How do you bind a patch where lysines and arginines sit among aromatic rings, prolines and exposed backbone? Charged and polar groups need partners to replace the water they give up, while nonpolar surfaces need a close fit. That is the problem this site on a bacterial NIPSNAP family protein sets for an antibody Fv.

Target sequence: MTHLLRKTLLGCGILSLILSFQTSQANAEEKATRFFEIRTYTTHPGKLDALHARFRDHTNRIFKKHGMQLVGYWTPTDEALKNNTLVYILAYKDQAARKKAWDAFRNDPDWKKAFQASREDGPIVKKVDSKFLTPTDYSPIK

Starting Fv: VH: QVQLVQSGAEVKKPGASVKVSCKASGYTFTSYPINWVRQAPGQGLEWMGEISPEFGDTYYDEKFQGRVTMTRDTSISTAYMELSRLRSDDTAVYYCARDDVSPDSYAYYWGQGTTVTVSS VL: DIQMTQSPSFLSASVGDRVTITCRASQSVSNYLAWYQQKPEKAPKRLIYKASSLDSGVPSRFSGSGSGTEFTLTISSLQPEDFATYYCQQYGKSPWTFGQGTKLEIK

Co-folded model of the target and the binder:
């Protein structure tokens, strides 16, 4: 009786700790970070203002419509880049959400109209670079 | 290394269409436009148009509007140029090229050229 | 469209000569001008971009200058391998247009 009771109490305590640890790890992963994308556009000569106008007047609204989370928009300070380059970061729940959001964005009639209008005087974007990112544990933006 | 490899020579009759392919390797295909340039025998270089990196949108020289279609298949990193209603003066070597005029000093990369002959 | 006019259309010179080719744009293209070398049966090769920036691997005897509407390609000491046709191209305003070419023969 006493020997069996001690083994049962130790087993219950170890099992309870294991279950509590597993539950905490699962909850931490559910509260984990978003999926990020940094995008760099290089424009054709003289087209950066047209690109900014398209983002300001159309693109950002349509991004939000399709669930893209706007993190920030920057221009480089380097003289060789500041007049032809836009850097921006978007966030998504995960990579599948990113794919779905971009597919919907590309097919949106409002976007197609804005995109066609922006090309009236020729192409705007010369180069697109994209990198996917996950936040570090010390990042203030997750 | 960046390479652009084009489809082989074509012989066509007036009124037909031709579709030239350009397979890219050595870089992120969707990050850069593909330009199409042609050169008639004994003549200079003539820019035809580009297919843009954003959504595969195109911009054509006015001379080719209505006859040229530029497309791409990003799953196989291949660009296409189709020219319809061919005439004898469309006889030329057709090049695909990836341009880079960034301050980061990328060189132009050219395909080997595709000879298209249009004769009755 | 911005018209690009090269001069001369044809040039004959000896090994060791200094050669100058000019390119004139119908409108200002700032410094958005490239120079190409093309040998028979070969694709063009870019030599210079942004009017004066030498591409990697291009011999230092090649140089470019100019801005706005007038541009110059110079070969300071001509070599046998420099026989080719040379083209300028503007990329300041679409469509991207080429000059008609300069054929350089070496005696």
């Amino acid at each position: 009786m006493t020997h069996l009771l001690r083994k049962t109490l130790l087993g219950c305590g170890i099992l309870s700790l294991i279950l509590s640890f597993q539950t905490s790890q699962a909850n931490a992963e559910e509260k984990a970070t978003r999926f990020f994308e940094i995008r760099t556009y290089t424009t054709h000569p003289g087209k950066l203002d047209a690109l900014h106008a398209r983002f300001r007047d159309h693109t950002n609204r349509i991004f939000k419509k399709h669930g893209m989370q706007l993190v920030g928009y920057w221009t480089p300070t380097d003289e060789a880049l500041k007049n032809n380059t836009l850097v921006y970061i978007l966030a998504y729940k995960d990579q599948a959400a990113r794919k779905k959001a971009w597919d919907a964005f590309r097919n949106d009639p409002d976007w197609k109209k804005a995109f066609q209008a922006s090309r009236e005087d020729g192409p705007i974007v010369k180069k697109v670079d994209s990198k996917f990112l996950t936040p570090t544990d010390y990042s203030p933006i997750k | 290394q960046v390479q652009l490899v084009q489809s082989g020579a074509e012989v066509k009759k007036p009124g037909a269409s031709v579709k030239v392919s350009c397979k890219a390797s050595g870089y992120t295909f969707t990050s850069y436009p593909i330009n199409w340039v042609r050169q008639a025998p004994g003549q200079g270089l003539e820019w035809m148009g580009e297919i843009s990196p954003e959504f595969g949108d195109t911009y054509y020289d006015e001379k080719f509007q209505g006859r040229v279609t530029m497309t791409r298949d990003t799953s196989i990193s291949t660009a296409y140029m189709e020219l319809s209603r061919l005439r004898s003066d469309d006889t030329a070597v057709y090049y695909c090229a990836r341009d880079d005029v960034s301050p980061d000093s990328y060189a132009y990369y050219w395909g080997q050229g595709t000879t298209v002959t249009v004769s009755s | 469209d911005i018209q690009m006019t090269q001069s001369p259309s044809f040039l004959s010179a000896s090994v060791g000569d200094r050669v100058t080719i000019t390119c004139r744009a119908s409108q200002s293209v700032s410094n958005y001008l490239a120079w190409y070398q093309q040998k028979p049966e070969k694709a063009p090769k870019r030599l210079i971009y942004k009017a004066s920036s030498l591409d990697s691997g291009v011999p230092s005897r090649f140089s470019g200058s100019g801005s706005g509407t007038e541009f110059t390609l110079t070969i300071s000491s001509l070599q046998p391998e420099d026989f080719a046709t040379y083209y300028c191209q503007q990329y300041g305003k679409s469509p991207w247009t080429f000059g008609q070419g300069t054929k350089l023969e070496i005696k």

Every structure here is computed, and each change in binding is a model's estimate of the interface, with nothing measured. Numbering runs sequentially along each chain and follows no antibody scheme. Binder residues are marked heavy or light, and each step modifies the incumbent, the best design so far.

Step 1 is heavy Ser31→Ala/Glu54→Leu/Asp57→Lys with light Tyr32→Gly, and predicted association is strongly disfavored relative to the incumbent. The variant cannot be placed reliably, so only the old contacts guide us. Heavy Ser31 hydrogen-bonds to the backbone of target Val128, heavy Glu54 and Asp57 form salt bridges with target Arg54 and Arg119 respectively, and light Tyr32 rests against target Pro45. A lysine facing Arg119 could be repelled, but no single substitution can be blamed.

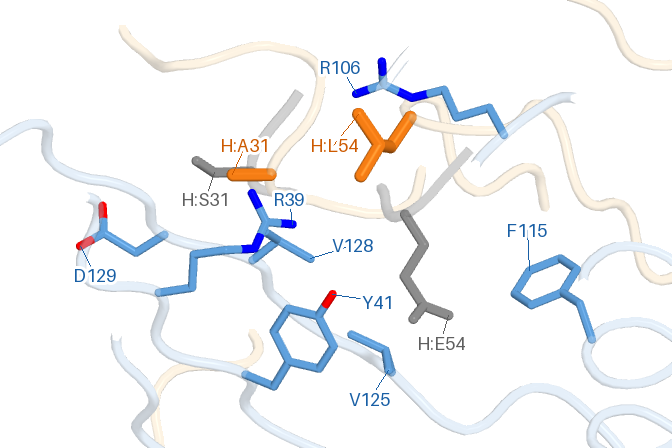
Heavy Glu54→Leu/Ser31→Ala laid onto the earlier pose near target Phe115, Val125 and Val128, with old side chains gray, new ones orange and target residues blue. These views use one predicted model apiece and draw its polar contacts as dashes; some don't hold up in repeat predictions, and the text doesn't count them.

In step 2, the binder bearing heavy Glu50→Tyr is predicted to underperform the incumbent. This CDR-H2 glutamate hydrogen-bonds to target His44 and lies against Pro123. The tyrosine variant has no dependable pose, but a bulky ring plausibly fails to reproduce that polar contact in the available space.

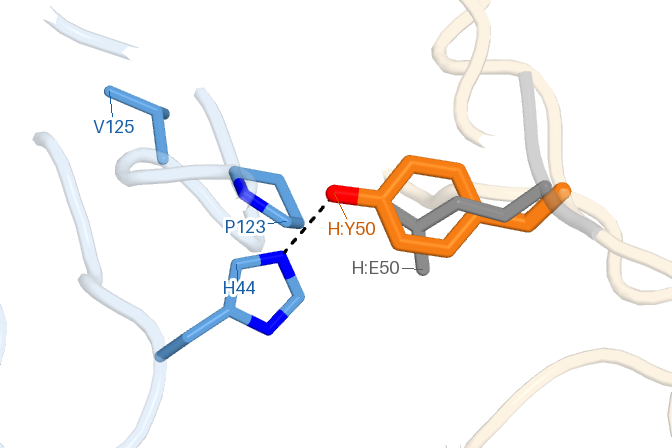
Heavy Glu50→Tyr beside target His44, Pro123 and Val125.

Step 3, light Ser94→Phe, is a computed improvement on the incumbent. The serine in CDR-L3 only grazes the target's Asp121 to Pro123 loop, whereas phenylalanine packs against His44, Gly122 and Pro123. A flat ring suits histidine and proline faces, and probably covers surface that serine leaves open. Elsewhere, heavy Pro103 gains target Leu81, heavy Pro53 loses target Lys126 and Lys127, and heavy Thr58 loses its backbone hydrogen bond to target Arg119. The substitution is carried forward.

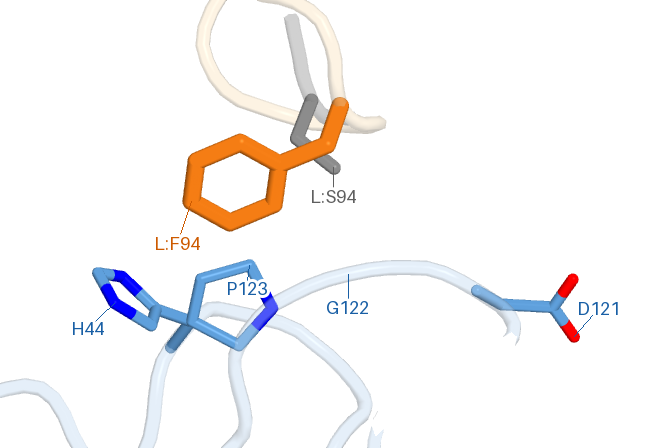
Light Ser94→Phe with target His44, Asp121, Gly122 and Pro123.

Step 4 gives the heavy Asp57→Val variant, which in the model seems to bind less strongly than the incumbent. Either residue touches target Phe115, and the earlier Arg119 salt bridge is already absent, so the local contacts do not explain the drop. Other contacts shift: heavy Glu54 loses target Arg54 and Phe115, heavy Pro53 loses target Val128, and heavy Pro33 meets target Lys126.

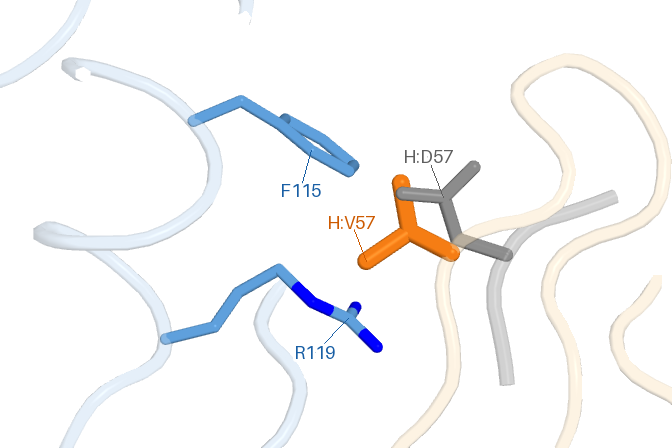
Heavy Asp57→Val near target Phe115 and Arg119.

At step 5, heavy Tyr32→Arg/Glu54→Asp/Asp57→Glu/Asp99→Ser looks like a far worse predicted binder than the incumbent. No trustworthy complex emerges. Heavy Tyr32, in CDR-H1, lies along target Lys127 and hydrogen-bonds to it, while heavy Asp99 skims target Lys126. Adding a positive charge and removing a negative one beside these lysines may be costly, though the altered reach of the swapped acids could also matter.

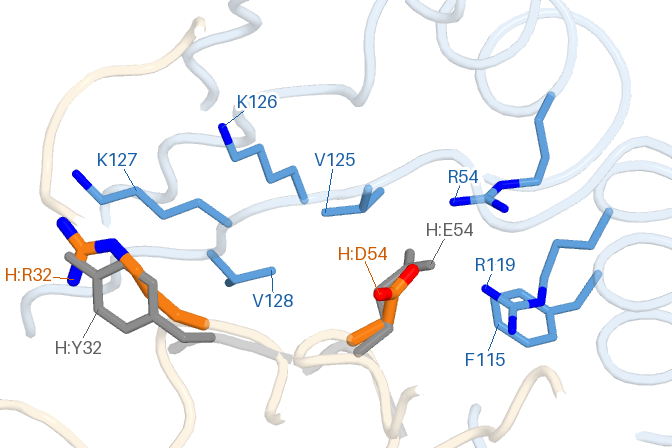
Heavy Glu54→Asp/Tyr32→Arg with target Arg54, Phe115, Val125 and Lys127.

Given heavy Tyr59→Phe in step 6, the binder is expected to bind much as the incumbent does. Both rings cover target Gly122 and Pro123, suggesting that the hydroxyl adds little. Heavy Pro103 trades contact with target Leu81 for a backbone hydrogen bond to Lys126. The tyrosine stays.

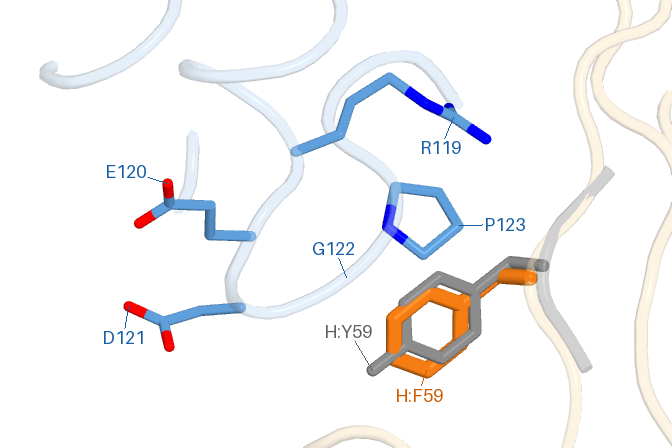
Heavy Tyr59→Phe beside target Arg119 through Pro123.

Step 7 combines heavy Phe55→Tyr/Asp57→Gly with light Tyr91→Arg/Phe94→Met, and modelled association is heavily disfavored relative to the incumbent. The variant's placement is uncertain. Heavy Phe55 normally sits among target Trp102, Phe105, Arg106, Trp111 and Phe115, a largely aromatic helical patch where a hydroxyl might lack a partner. However, the packing of heavy Asp57 on target Phe115, light Tyr91 on target Pro45 and light Phe94 on the target loops is also at stake.

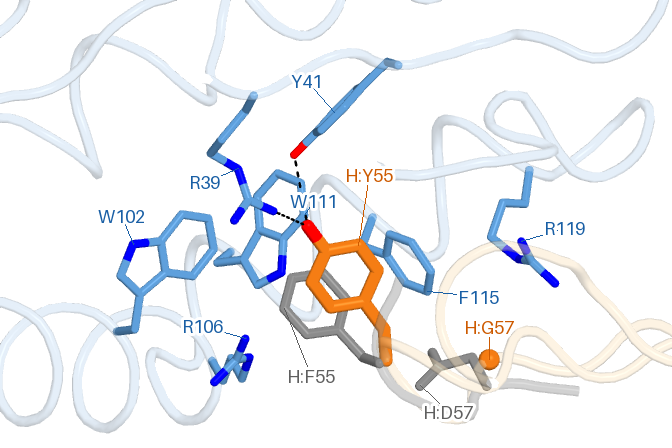
Heavy Phe55→Tyr/Asp57→Gly near target Trp102, Arg106, Trp111, Phe115 and Arg119.

In step 8, the binder bearing heavy Tyr32→Phe/Phe55→His/Tyr106→Gln and light Phe94→Tyr is predicted to fall far short of the incumbent, and it finds no convincing pose. Heavy position 32 gives up the hydroxyl that presumably bonds to target Lys127, and histidine offers the aromatic patch a smaller, more polar ring. Heavy Tyr106 has no stable contact to lose, and the effect of the new hydroxyl at light 94 cannot be separated from the rest.

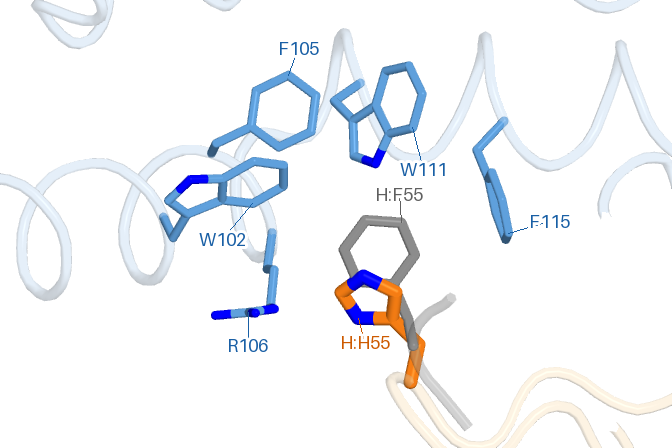
Heavy Phe55→His laid onto the earlier pose among target Trp102, Phe105, Arg106, Trp111 and Phe115.

Step 9, light Phe94→Leu, is a large computed regression from the incumbent. Leucine keeps target Pro123 but loses His44 and Gly122, and heavy Glu54 comes away from target Phe115. Hydrophobicity alone appears insufficient here: the ring probably spans the two target loops in a way neither leucine nor serine can.

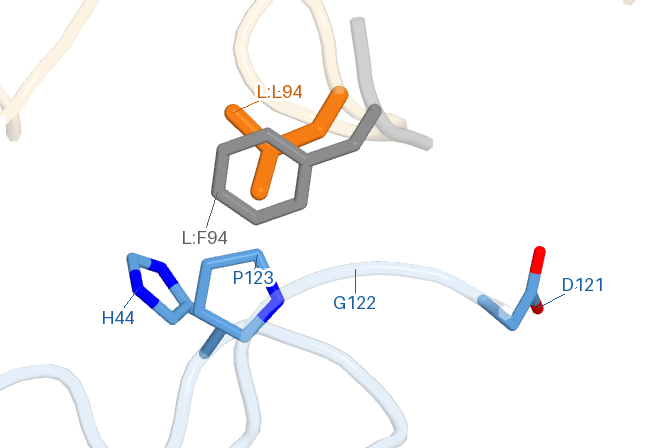
Light Phe94→Leu with target His44, Asp121, Gly122 and Pro123.

Step 10 gives the heavy Pro33→Ala variant, which by prediction binds far more strongly than the incumbent. Proline only brushes target Lys126, while alanine makes a backbone-to-backbone hydrogen bond with it. Proline has no amide hydrogen to donate, so supplying one likely lets CDR-H1 pair more fully with the target strand.

Heavy Glu50 also regains its bond to target His44, and heavy Pro53 settles onto target Val125 and Lys126. Heavy Glu54 loses target Arg54, Phe115 and Val125, which suggests those contacts are dispensable. This variant becomes the incumbent.

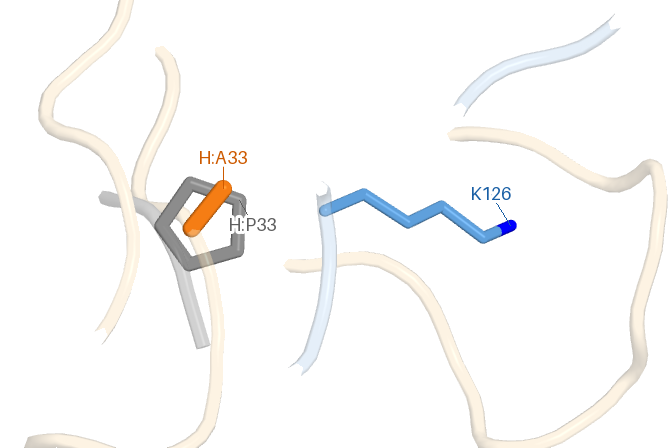
Heavy Pro33→Ala beside target Lys126.

At step 11, heavy Pro53→Ser/Pro103→Thr/Ser105→Asp with light Trp96→Gln looks like a much worse binder than the incumbent in the model. Heavy 53 loses its seat on target Val125 through Val128, heavy 105 its backbone hydrogen bond to target Lys126, and light 96 its contact with target His44. Heavy Thr103 keeps target Leu81 but not Ala80, and the heavy Ala33 backbone bond disappears. New salt bridges from heavy Glu54 and Asp57 to target Arg106 and Arg119 apparently cannot compensate.

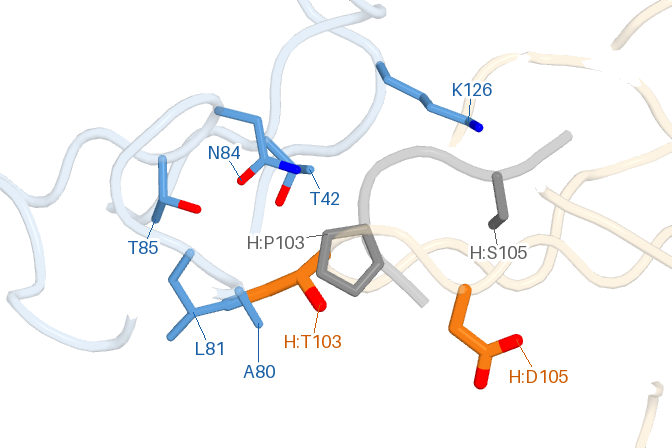
Heavy Pro103→Thr/Ser105→Asp near target Ala80, Leu81, Asn84 and Lys126.

Given heavy Pro53→Asp/Phe55→Glu/Asp99→Glu and light Tyr91→Lys in step 12, the binder is expected to bind far worse than the incumbent. Its pose is unresolved. Charges replace residues that pack against the target's strand, Trp102 and Pro45, and burying them would probably be expensive. Heavy Asp99, by now salt-bridged to target Lys126, also changes length.

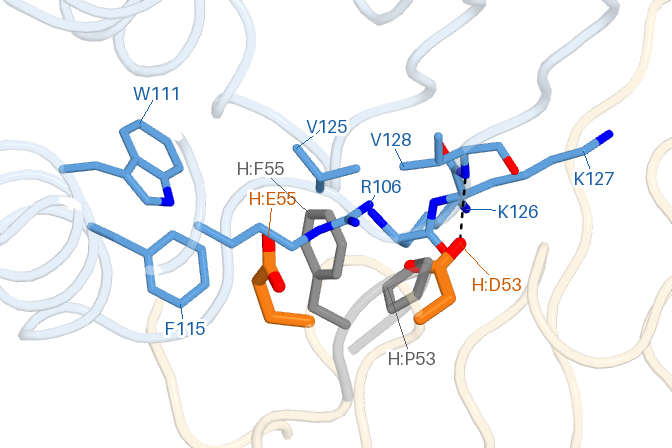
Heavy Pro53→Asp/Phe55→Glu with target Arg106, Trp111, Phe115 and Val125 through Val128.

Step 13 joins heavy Tyr32→Arg/Glu50→Asn/Tyr59→Thr to light Gly92→Gln, and predicted association is sharply disfavored relative to the incumbent. With no reliable complex, the suspects are the heavy chain's former contacts: Tyr32 with target Lys127, Glu50 with target His44, and Tyr59 with target Gly122 and Pro123. Light Gly92 hardly reaches target Pro45, though a larger residue there need not be harmless.

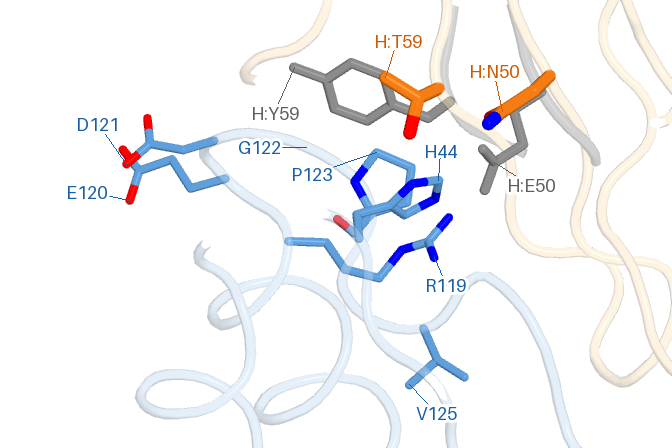
Heavy Tyr59→Thr/Glu50→Asn laid onto the earlier pose near target His44, Gly122 and Pro123.

In step 14, the binder bearing heavy Thr58→Ala/Val101→Asp/Tyr106→Thr and light Trp96→Tyr is predicted to outperform the incumbent. In CDR-H3, heavy Asp101 forms a salt bridge with target Lys127, which valine scarcely meets. Light Tyr96 hydrogen-bonds to target His44, where tryptophan only packs. Heavy 58 loses a backbone bond to target Arg119, present again in the incumbent, and heavy 106 remains without steady contact.

Heavy Phe55 gains target Phe105, light Phe94 gains target Lys47, and heavy Pro103 leaves target Leu81. The new polar pairs are plausible contributors, but neither is tested alone. All four substitutions are kept.

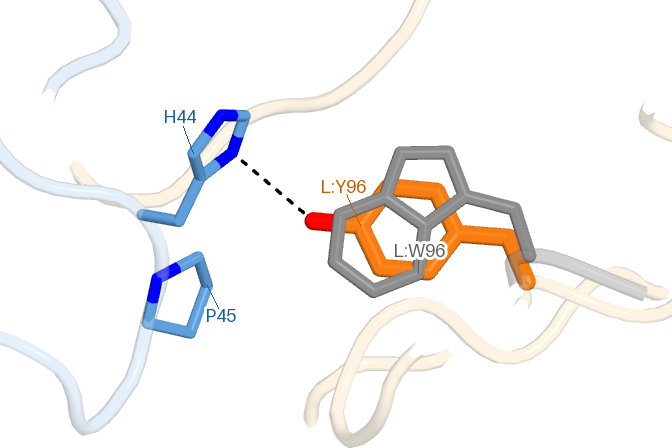
Light Trp96→Tyr beside target His44 and Pro45.

The best design overall carries heavy Pro33→Ala/Thr58→Ala/Val101→Asp/Tyr106→Thr and light Ser94→Phe/Trp96→Tyr. Its interface is confidently modelled, and its predicted binding is far better than the start's.

Final Fv: VH: QVQLVQSGAEVKKPGASVKVSCKASGYTFTSYAINWVRQAPGQGLEWMGEISPEFGDAYYDEKFQGRVTMTRDTSISTAYMELSRLRSDDTAVYYCARDDDSPDSTAYYWGQGTTVTVSS VL: DIQMTQSPSFLSASVGDRVTITCRASQSVSNYLAWYQQKPEKAPKRLIYKASSLDSGVPSRFSGSGSGTEFTLTISSLQPEDFATYYCQQYGKFPYTFGQGTKLEIK

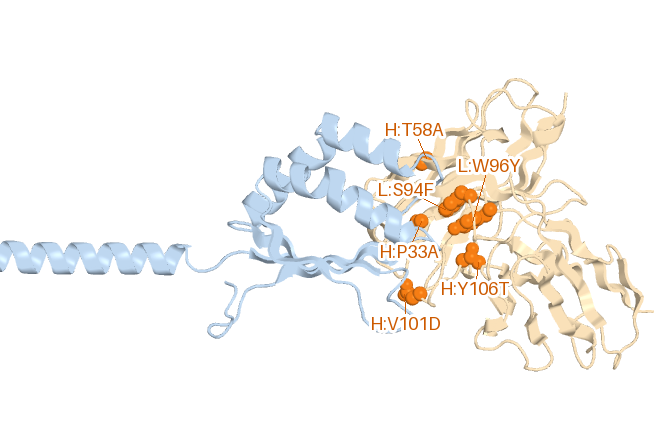
The whole final complex, with the target pale blue, the binder pale orange and side chains that differ from the start as orange spheres.

The predictions favor a binder that pairs with the backbone of target Lys126 to Val128 through heavy Ser31 and Ala33, with heavy Tyr32 and Pro53 packed alongside and acids at heavy 99 and 101 facing the lysines. Around target His44, Pro45 and Pro123, they favor rings at light 32, 91 and 94 and heavy 59, plus hydrogen-bond partners at heavy 50 and light 96. Heavy Phe55 supplies a nonpolar ring for the helical patch.

Single substitutions give the clearest support to heavy Ala33, Glu50 and Asp57 and light Phe94, and suggest that heavy 59 accepts tyrosine or phenylalanine. The rest relies on modelled contacts and grouped changes. On these predictions, avoid proline at heavy 33, tyrosine at heavy 50, valine at heavy 57 and serine or leucine at light 94. More tentatively, keep positive charges away from the target's basic residues, and keep new charges out of the packing positions.